The starting design is a 66-residue minibinder with two helices, and the model cannot say with confidence where it sits on its target, a HIT domain-containing protein from Sphingomonas. All the structures and effects described here are computed predictions, unverified by measurement.

Target sequence: MMPPFQGGRAIMWTMALALQAAVTVPRCPLDAPYDPRNPFAQILAGKAPASIVAETPDMIALVPIAWERPGHVLVIPRRAVRNLDDMTATEMADALLLARRIAAAQRRAFGNTGYVIQQNNGGGAQHVCHVHFHVIPNTPVEKVEHATPAQMEGMRARIVAALDASGD

Starting design: SIEEEFDALFKEFLEKAQKYRDAIEKVKKTKKGKKGDKEIEKIKAAMMKLFSEYMDRYSELQEKAN

Computed backbone of the complex, before any changes:
């Protein structure tokens, strides 16, 4: 017979199962339901601040609050999409087209000679359970772990100016 | 449980973020010009710090869940 679930014994069984699941369950499990408590969901809901550099009907591009390479931008779908397996073909295309525009602006603003587009899915790789594409110019490393409002606005304005200069 | 920790973290964030948004609205209604703008910028800086701490703690809980 299963242990009774009343009182402390039920809590003990629940704790044991939760601990076992935590040990075996990867960060942002691919099949886990979308969890709106994630930071990008809070930005999209207007409950957290964001430094927006560009918007399209289905995407936003923003300056992250931390970076290793100046000019780092995130491209994020507006829809509550947990990983790439749930993105539509249109969303995938729109995300990469916006990322390419951002990369061009980064080159104008920073003079970088290359860039990475990185999108992580599931265990060991994805840390925020909402799809986000990193657009990272190969600028020299200058790590910022907790950007100030001035650093955020300075980076936002520089990238926006470079986007405006393209005439797009 | 880890789920209870996520809920507590999220509720704490929502409550504190709302207090800052309410404070901004109060300043808009009671202070004008550069004095009001300067105070709003201070509140926005505090909101940014709150969000940064939320992201750090969220990431720590995600590490713990794995």
């Amino acid at each position: 017979m299963m242990p009774p679930f009343q009182g402390g014994r039920a809590i003990m069984w629940t704790m044991a199962l939760a601990l076992q699941a935590a040990v075996t369950v990867p960060r942002c499990p691919l099949d886990a339901p979308y969890d709106p408590r994630n930071p990008f969901a809070q930005i999209l809901a207007g409950k957290a601040p964001a430094s927006i550099v560009a918007e399209t009907p289905d995407m936003i591009a923003l300056v992250p609050i931390a970076w290793e390479r100046p000019g780092h931008v995130l491209v994020i779908p507006r829809r509550a999409v947990r990983n790439l397996d749930d993105m539509t073909a249109t969303e995938m295309a729109d995300a990469l087209l916006l990322a390419r525009r951002i990369a061009a602006a980064q080159r104008r603003a920073f003079g970088n000679t290359g860039y990475v587009i990185q999108q992580n899915n599931g265990g060991g790789a994805q840390h925020v359970c909402h799809v986000h594409f990193h657009v990272i110019p190969n600028t020299p490393v200058e790590k910022v772990e907790h950007a100030t409002p001035a650093q955020m606005e300075g980076m936002r304005a520089r990238i926006v100016a470079a986007l405006d200069a393209s005439g797009d | 449980s880890i789920e209870e920790e996520f809920d507590a973290l999220f509720k704490e964030f929502l409550e504190k973020a709302q207090k800052y948004r309410d404070a901004i609205e109060k300043v808009k209604k009671t202070k004008k010009g550069k004095k009001g703008d300067k105070e709003i910028e201070k509140i926005k800086a505090a909101m940014m710090k709150l969000f940064s701490e939320y992201m750090d703690r969220y990431s720590e809980l995600q590490e713990k869940a794995n």

Each variant is made from the baseline, the best design so far, and compared with it.

## Variant 1: Asp56Asn

What consequence does Asp56Asn have for predicted binding to the target?

Result: Essentially none. The edit removes a negative charge from helix 2 while keeping the side chain's size, and Asn56 makes no lasting contact with the target. The starting design remains the baseline.

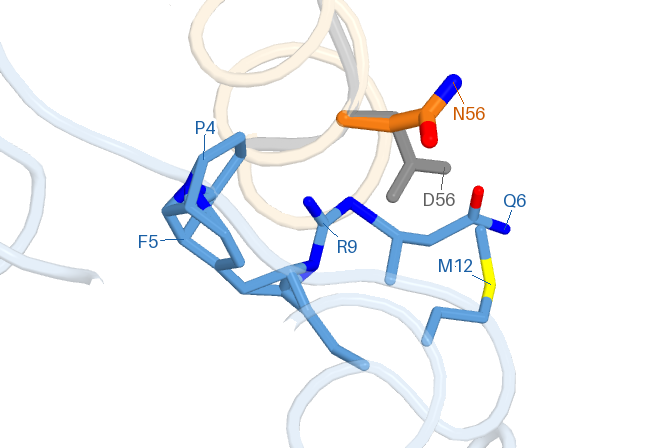
Asp56Asn, with the old binder overlaid on the new pose, the old side chain gray, the new one orange, and target Pro4, Phe5, Gln6, Arg9 and Met12 blue. Throughout, dashed lines are the polar contacts of just the one model drawn; the text counts only contacts that most of the models share.

## Variant 2: Asp7Lys + Tyr58Gln + Asn66Trp

True or false: Asp7Lys + Tyr58Gln + Asn66Trp would cost the binder some predicted binding.

Result: True, predicted binding drops. The edits reverse a charge on helix 1, remove a ring from helix 2 and enlarge the last residue. Neither design is reliably placed, and no single edit can be blamed.

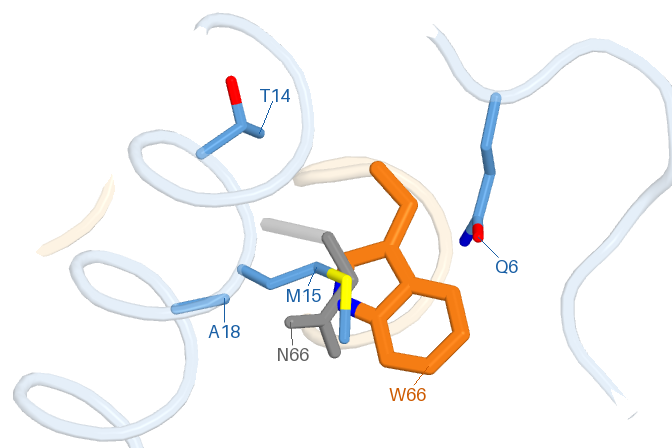
Asn66Trp, overlaid on the new pose, with target Gln6, Thr14, Met15 and Ala18.

## Variant 3: Phe10Tyr

Does Phe10Tyr improve modelled binding?

Result: No, it makes modelled binding worse. The helix 1 ring gains a hydroxyl, which can be costly to bury without a partner, but there is no dependable pose to support that explanation.

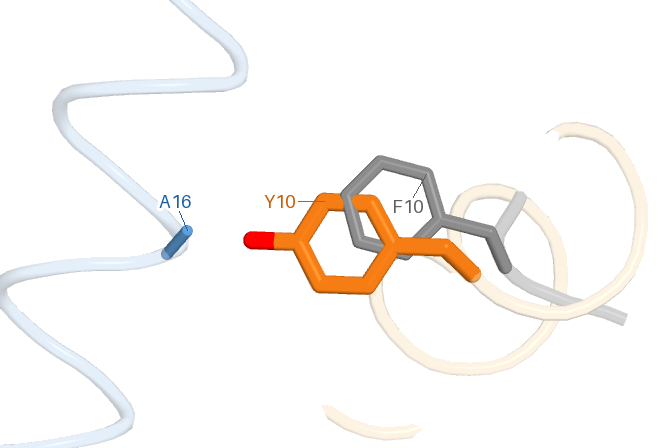
Phe10Tyr, overlaid on the new pose, with target Ala16.

## Variant 4: Phe13Asp

Is the binder expected to be worse than the baseline after Phe13Asp?

Result: Probably yes. A hydrophobic ring on helix 1 becomes a short acid that generally suits helices poorly. Both placements are uncertain, so contacts offer no explanation.

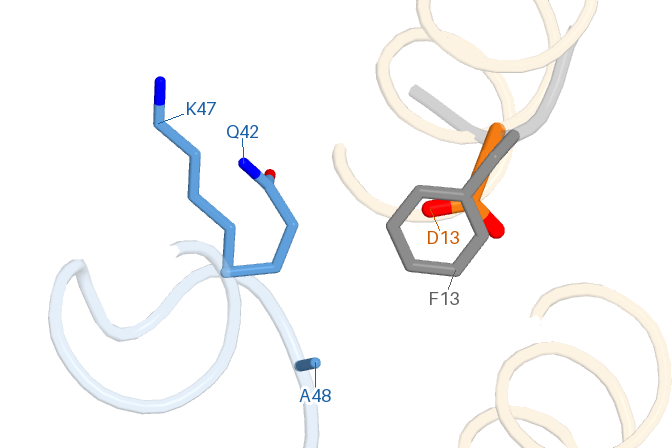
Phe13Asp with target Gln42, Lys47 and Ala48.

## Variant 5: Tyr54Glu

What does Tyr54Glu do to predicted binding?

Result: Predicted binding becomes weaker. Helix 2 trades a broad aromatic surface for a negative charge. Lost packing is a possible cause, though neither design settles clearly on the target.

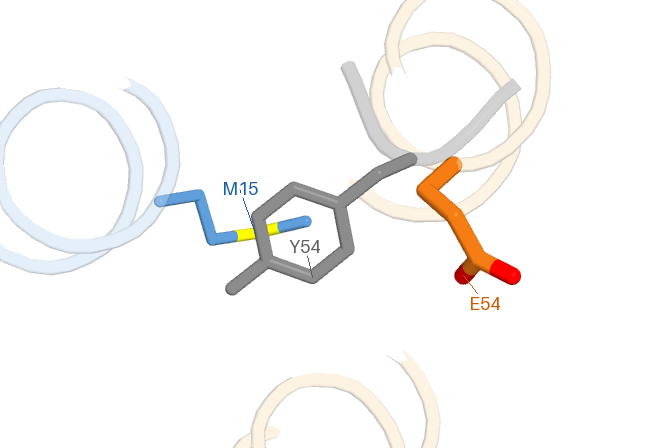
Tyr54Glu, overlaid on the new pose, with target Met15.

## Variant 6: Ser52Phe

True or false: Ser52Phe would cost the binder some computed affinity.

Result: True, computed affinity falls. A small polar side chain on helix 2 becomes bulky and hydrophobic. The binder's position remains unresolved, leaving the cause open.

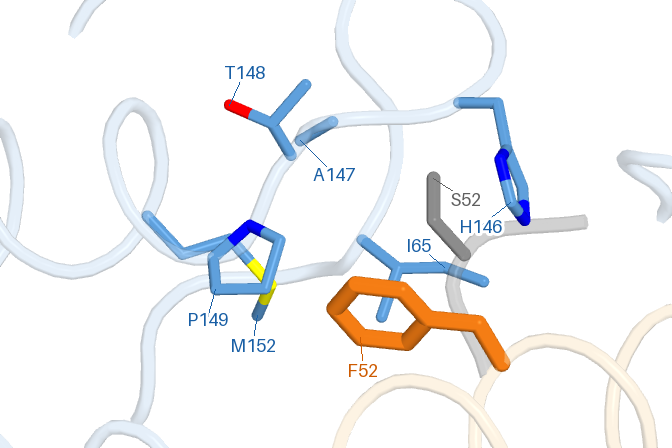
Ser52Phe with target Ile65, His146, Pro149 and Met152.

## Variant 7: Met48Tyr

Does Met48Tyr improve predicted binding?

Result: Yes, by a wide margin. Where the starting design has no reliable placement, this variant rests Tyr48, on helix 2, against target Pro49, Ile65 and Met152. A broad, rigid ring plausibly fills this hydrophobic patch better than flexible methionine does. The variant becomes the baseline.

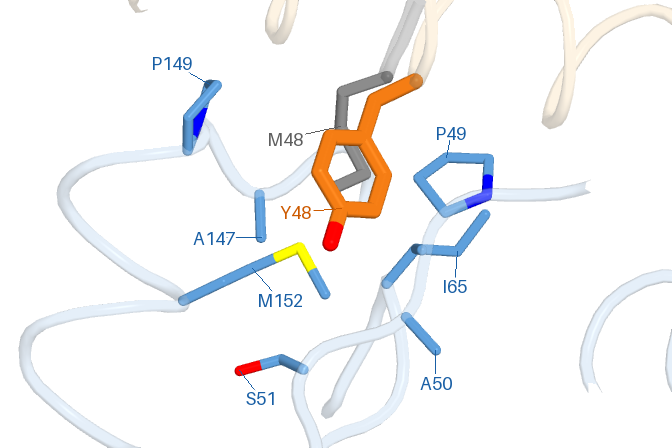
Met48Tyr with target Pro49, Ile65, Pro149 and Met152.

## Variant 8: Ala45Asp

Is the binder predicted to be worse than the baseline after Ala45Asp?

Result: Yes, it is predicted to bind worse. Both side chains lie against target Pro149, so the contacts alone do not explain the drop. Aspartate may be less comfortable than alanine within helix 2 and beside a nonpolar ring. The baseline stands.

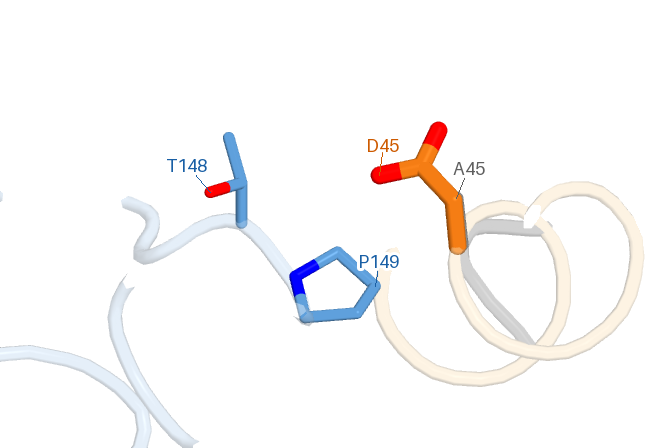
Ala45Asp with target Thr148 and Pro149.

## Variant 9: Met47Tyr

What consequence does Met47Tyr have for modelled binding?

Result: Modelled binding becomes stronger. On helix 2, Met47 touches target Pro49, whereas Tyr47 covers target Ala48 as well, and that wider coverage may explain the gain.

Elsewhere, binder Lys44 and Tyr48 pick up target Pro149, and binder Arg21 is no longer close to the like charge of target Lys47. Binder Tyr48 leaves target Ile65, and binder Asn66 loses a hydrogen bond to the backbone of target Arg27. The edit is carried forward.

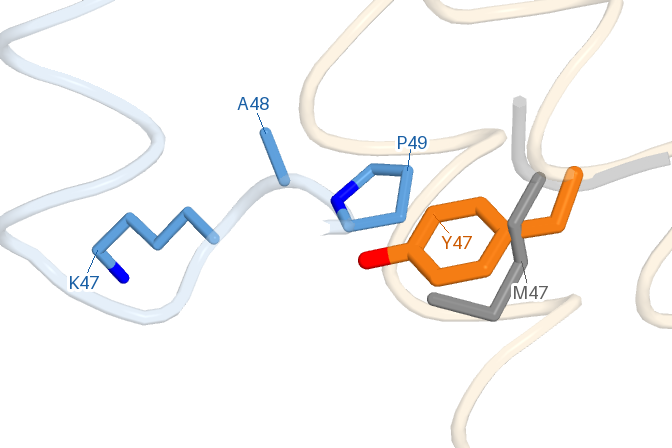
Met47Tyr with target Lys47, Ala48 and Pro49.

## Variant 10: Phe13Leu

True or false: Phe13Leu would cost the binder some predicted binding.

Result: True, and the predicted loss is large. Binder Phe13 presses against target Gln42 and Ala48, and with leucine the model can no longer place the binder reliably. Leucine is also hydrophobic, which suggests that the ring's size and flat shape matter, in keeping with the probable loss from Phe13Asp.

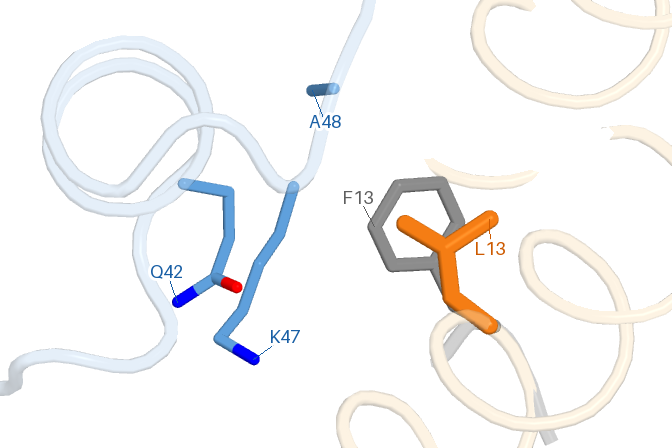
Phe13Leu, overlaid on the baseline pose, with target Gln42, Lys47 and Ala48.

## Variant 11: Phe10Glu + Gln62Glu + Asn66Gln

Does Phe10Glu + Gln62Glu + Asn66Gln improve computed binding?

Result: No, it makes computed binding far worse. In the baseline, Phe10 lies against target Arg37 and Gln42, Gln62 grazes target Arg27, Cys28, His127 and Cys129, and Asn66 meets target Pro26 and Pro29. The variant has no trustworthy pose. Losing the Phe10 ring is a reasonable suspect, since even tyrosine fares worse there, but these edits are not tested separately.

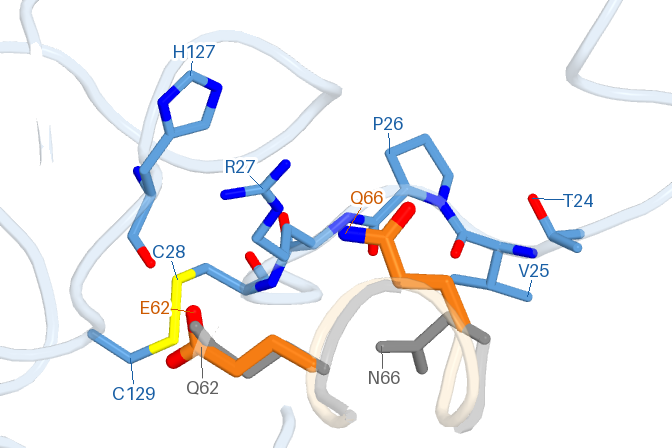
Gln62Glu + Asn66Gln, overlaid on the baseline pose, with target Pro26, Arg27, Cys28, His127 and Cys129.

## Variant 12: Ala45Asp + Lys49Tyr + Met55Val

Is the binder expected to be worse than the baseline after Ala45Asp + Lys49Tyr + Met55Val?

Result: No, it is expected to bind better. All three edits lie on helix 2. Asp45 rests on target Pro149, which Ala45 only brushes in this baseline. Tyr49 joins it there, whereas Lys49 has no stable partner. Val55 keeps methionine's contacts with target Pro39 and Ile65.

Binder Tyr47 gains hydrogen bonds to the backbone of target Lys47 and Ala48, and binder Tyr48 exchanges target Pro49 for Ile65. Binder Lys44 leaves target Pro149, and binder Ser52 loses its hydrogen bond to target His146.

Aromatic rings pair well with proline, so Tyr49 may offset an aspartate that is unfavorable alone in variant 8, but the credit belongs to the set. All three edits enter the baseline.

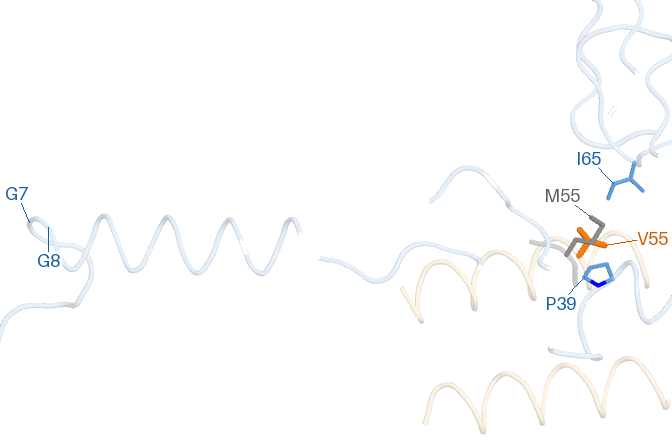
Met55Val with target Gly7, Gly8, Pro39 and Ile65.

## Variant 13: Tyr58Glu

How does Tyr58Glu affect predicted binding?

Result: Predicted binding becomes much weaker. From helix 2, Tyr58 hydrogen-bonds to target Asp35 and lies along target Arg37, Asn38 and Pro39. Glu58 instead forms a salt bridge with target Arg27, against which binder Glu63 stops packing. The new charge pair apparently cannot replace a side chain that both covers the surface and bonds to an acid.

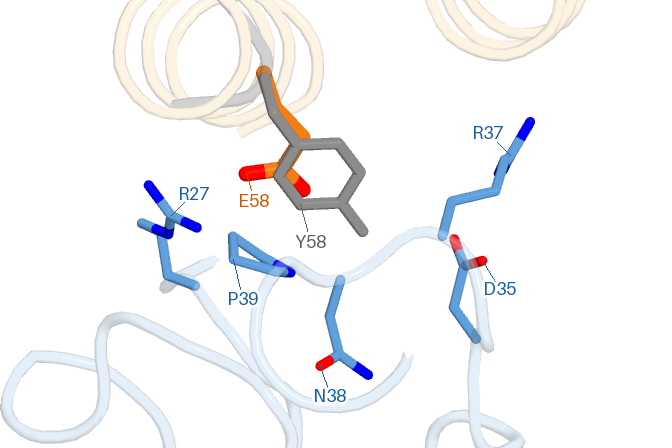
Tyr58Glu with target Arg27, Asp35, Arg37, Asn38 and Pro39.

## Variant 14: Glu3Arg

True or false: Glu3Arg would cost the binder some modelled binding.

Result: True, the modelled cost is severe. Glu3, early in helix 1, forms a salt bridge with target Arg37, which Arg3 hardly reaches. Replacing attraction with like charges is the likely cause. Binder Asn66 also loses target Val25, and a new hydrogen bond from binder Gln62 to the backbone of target Arg27 does not compensate.

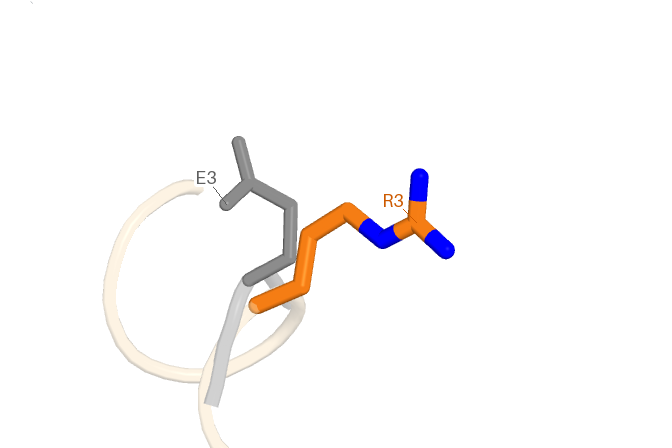
Glu3Arg, overlaid on the new pose, with no target residue near enough to draw.

## Variant 15: Glu63Tyr

Does Glu63Tyr improve predicted binding?

Result: No, the prediction is roughly neutral. Glu63, late in helix 2, lies against target Arg27 and forms a salt bridge with it. Tyr63 leans on target Pro26 instead, while binder Asn66 loses target Val25. Either the exchange is even or this position contributes little. The baseline keeps Glu63.

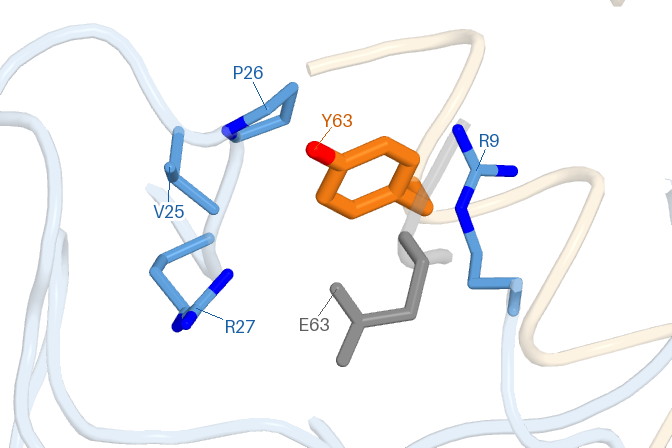
Glu63Tyr with target Arg9, Val25, Pro26 and Arg27.

## Variant 16: Glu63Ala

Is the binder predicted to be worse than the baseline after Glu63Ala?

Result: No, it is predicted to bind about the same. Ala63 gives up the salt bridge and only skims target Val25 and Arg27. Binder Leu14 and Asn66 also lose their packing against target Lys47 and Val25, respectively. With both alanine and tyrosine tolerated, this bridge appears dispensable, perhaps because water competes for its charges. The baseline is unchanged.

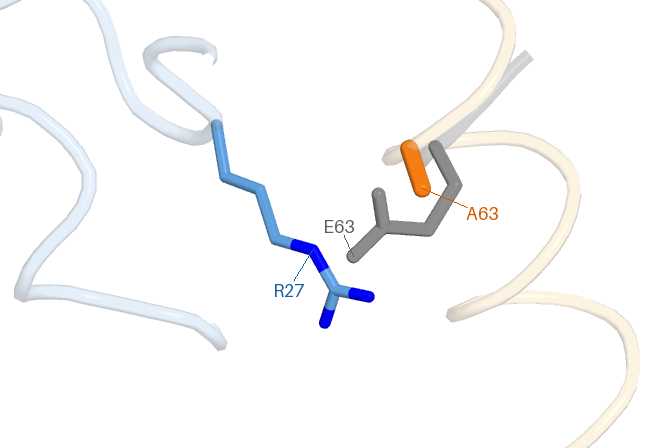
Glu63Ala with target Arg27.

## Variant 17: Tyr47Leu

What consequence does Tyr47Leu have for computed binding?

Result: Computed binding becomes weaker. Leucine still touches target Pro49, but loses tyrosine's packing against target Ala48 and its hydrogen bonds to the target backbone. Binder Tyr58 also loses its bond to target Asp35. Like methionine, leucine seems to supply only part of what this site favors, a nonpolar surface with a polar tip.

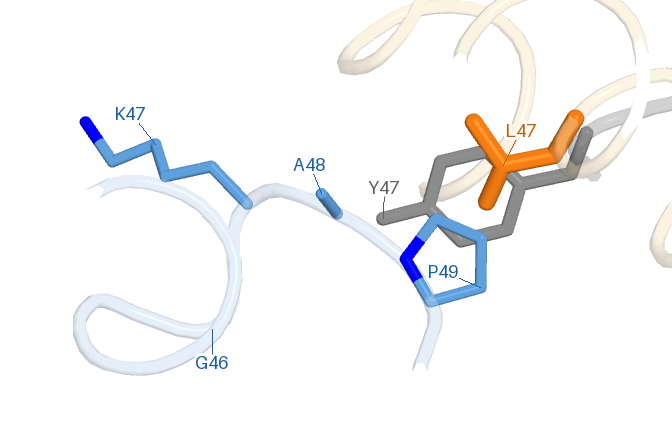
Tyr47Leu with target Gly46, Lys47, Ala48 and Pro49.

## Variant 18: Arg21Trp + Tyr47Ser + Gln62Asn

True or false: Arg21Trp + Tyr47Ser + Gln62Asn would cost the binder some predicted binding.

Result: True, predicted binding falls sharply. On helix 1, Arg21 lies against target Lys47 and hydrogen-bonds to its backbone, while Trp21 touches target Lys47 and Ala48 without that bond. Ser47 loses tyrosine's hydrogen bonds and scarcely reaches target Pro49. Asn62 keeps glutamine's contact with target Arg27, adds target His127, and bonds to the backbone of target Gln126 and His127.

The binder also shifts. Its Tyr48 gains target Pro49 and Ser51, and its Tyr54 gains target Pro39, but its Phe6, Phe13 and Leu14 lose target Arg37, Ala48 and Lys47, respectively. The losses at binder position 47 and along helix 1 plausibly outweigh the gains, though no edit is isolated.

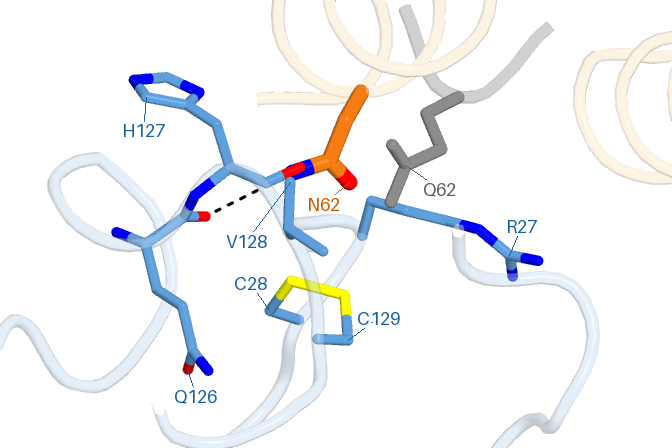
Gln62Asn with target Arg27, Cys28, Gln126 and His127.

## What the target favors

The best design overall is variant 12, which carries Ala45Asp + Met47Tyr + Met48Tyr + Lys49Tyr + Met55Val. It has a confidently modelled interface and is predicted to bind far better than the start.

Final design: SIEEEFDALFKEFLEKAQKYRDAIEKVKKTKKGKKGDKEIEKIKDAYYYLFSEYVDRYSELQEKAN

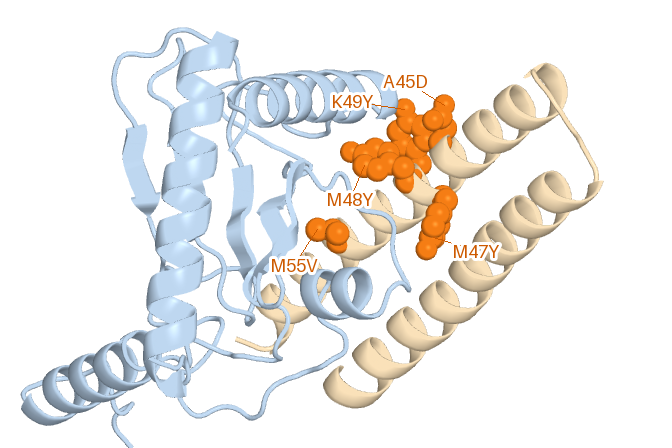
The whole final complex, with the target pale blue, the binder pale orange and side chains that differ from the start as orange spheres.

On binder helix 2, the predictions favor tyrosines that both pack and hydrogen-bond. Tyr48 covers target Ile65, Pro149 and Met152 and bonds to the backbone of target Ala147. Tyr47 engages the target loop from Lys47 to Pro49, and Tyr58 reaches target Asp35 and Arg37 to Pro39. Binder Tyr54 bonds to the backbone of target Arg37, and binder Phe51, never varied, adds hydrophobic packing. Binder Asp45, Tyr49 and Val55 are supported only as a group.

On helix 1, the predictions favor phenylalanines at positions 10 and 13, against target Gln42, and an acid at position 3, which joins binder Asp7 in pairing with target Arg37. By contrast, the acid at binder position 63 can give way to a small or an aromatic side chain.

The predictions argue against replacing the binder's interface rings with acids or smaller side chains, and against placing a positive charge opposite target Arg37. On the less certain evidence of the starting design, they also disfavor a hydroxyl on the ring at binder position 10 and a bulky ring at position 52.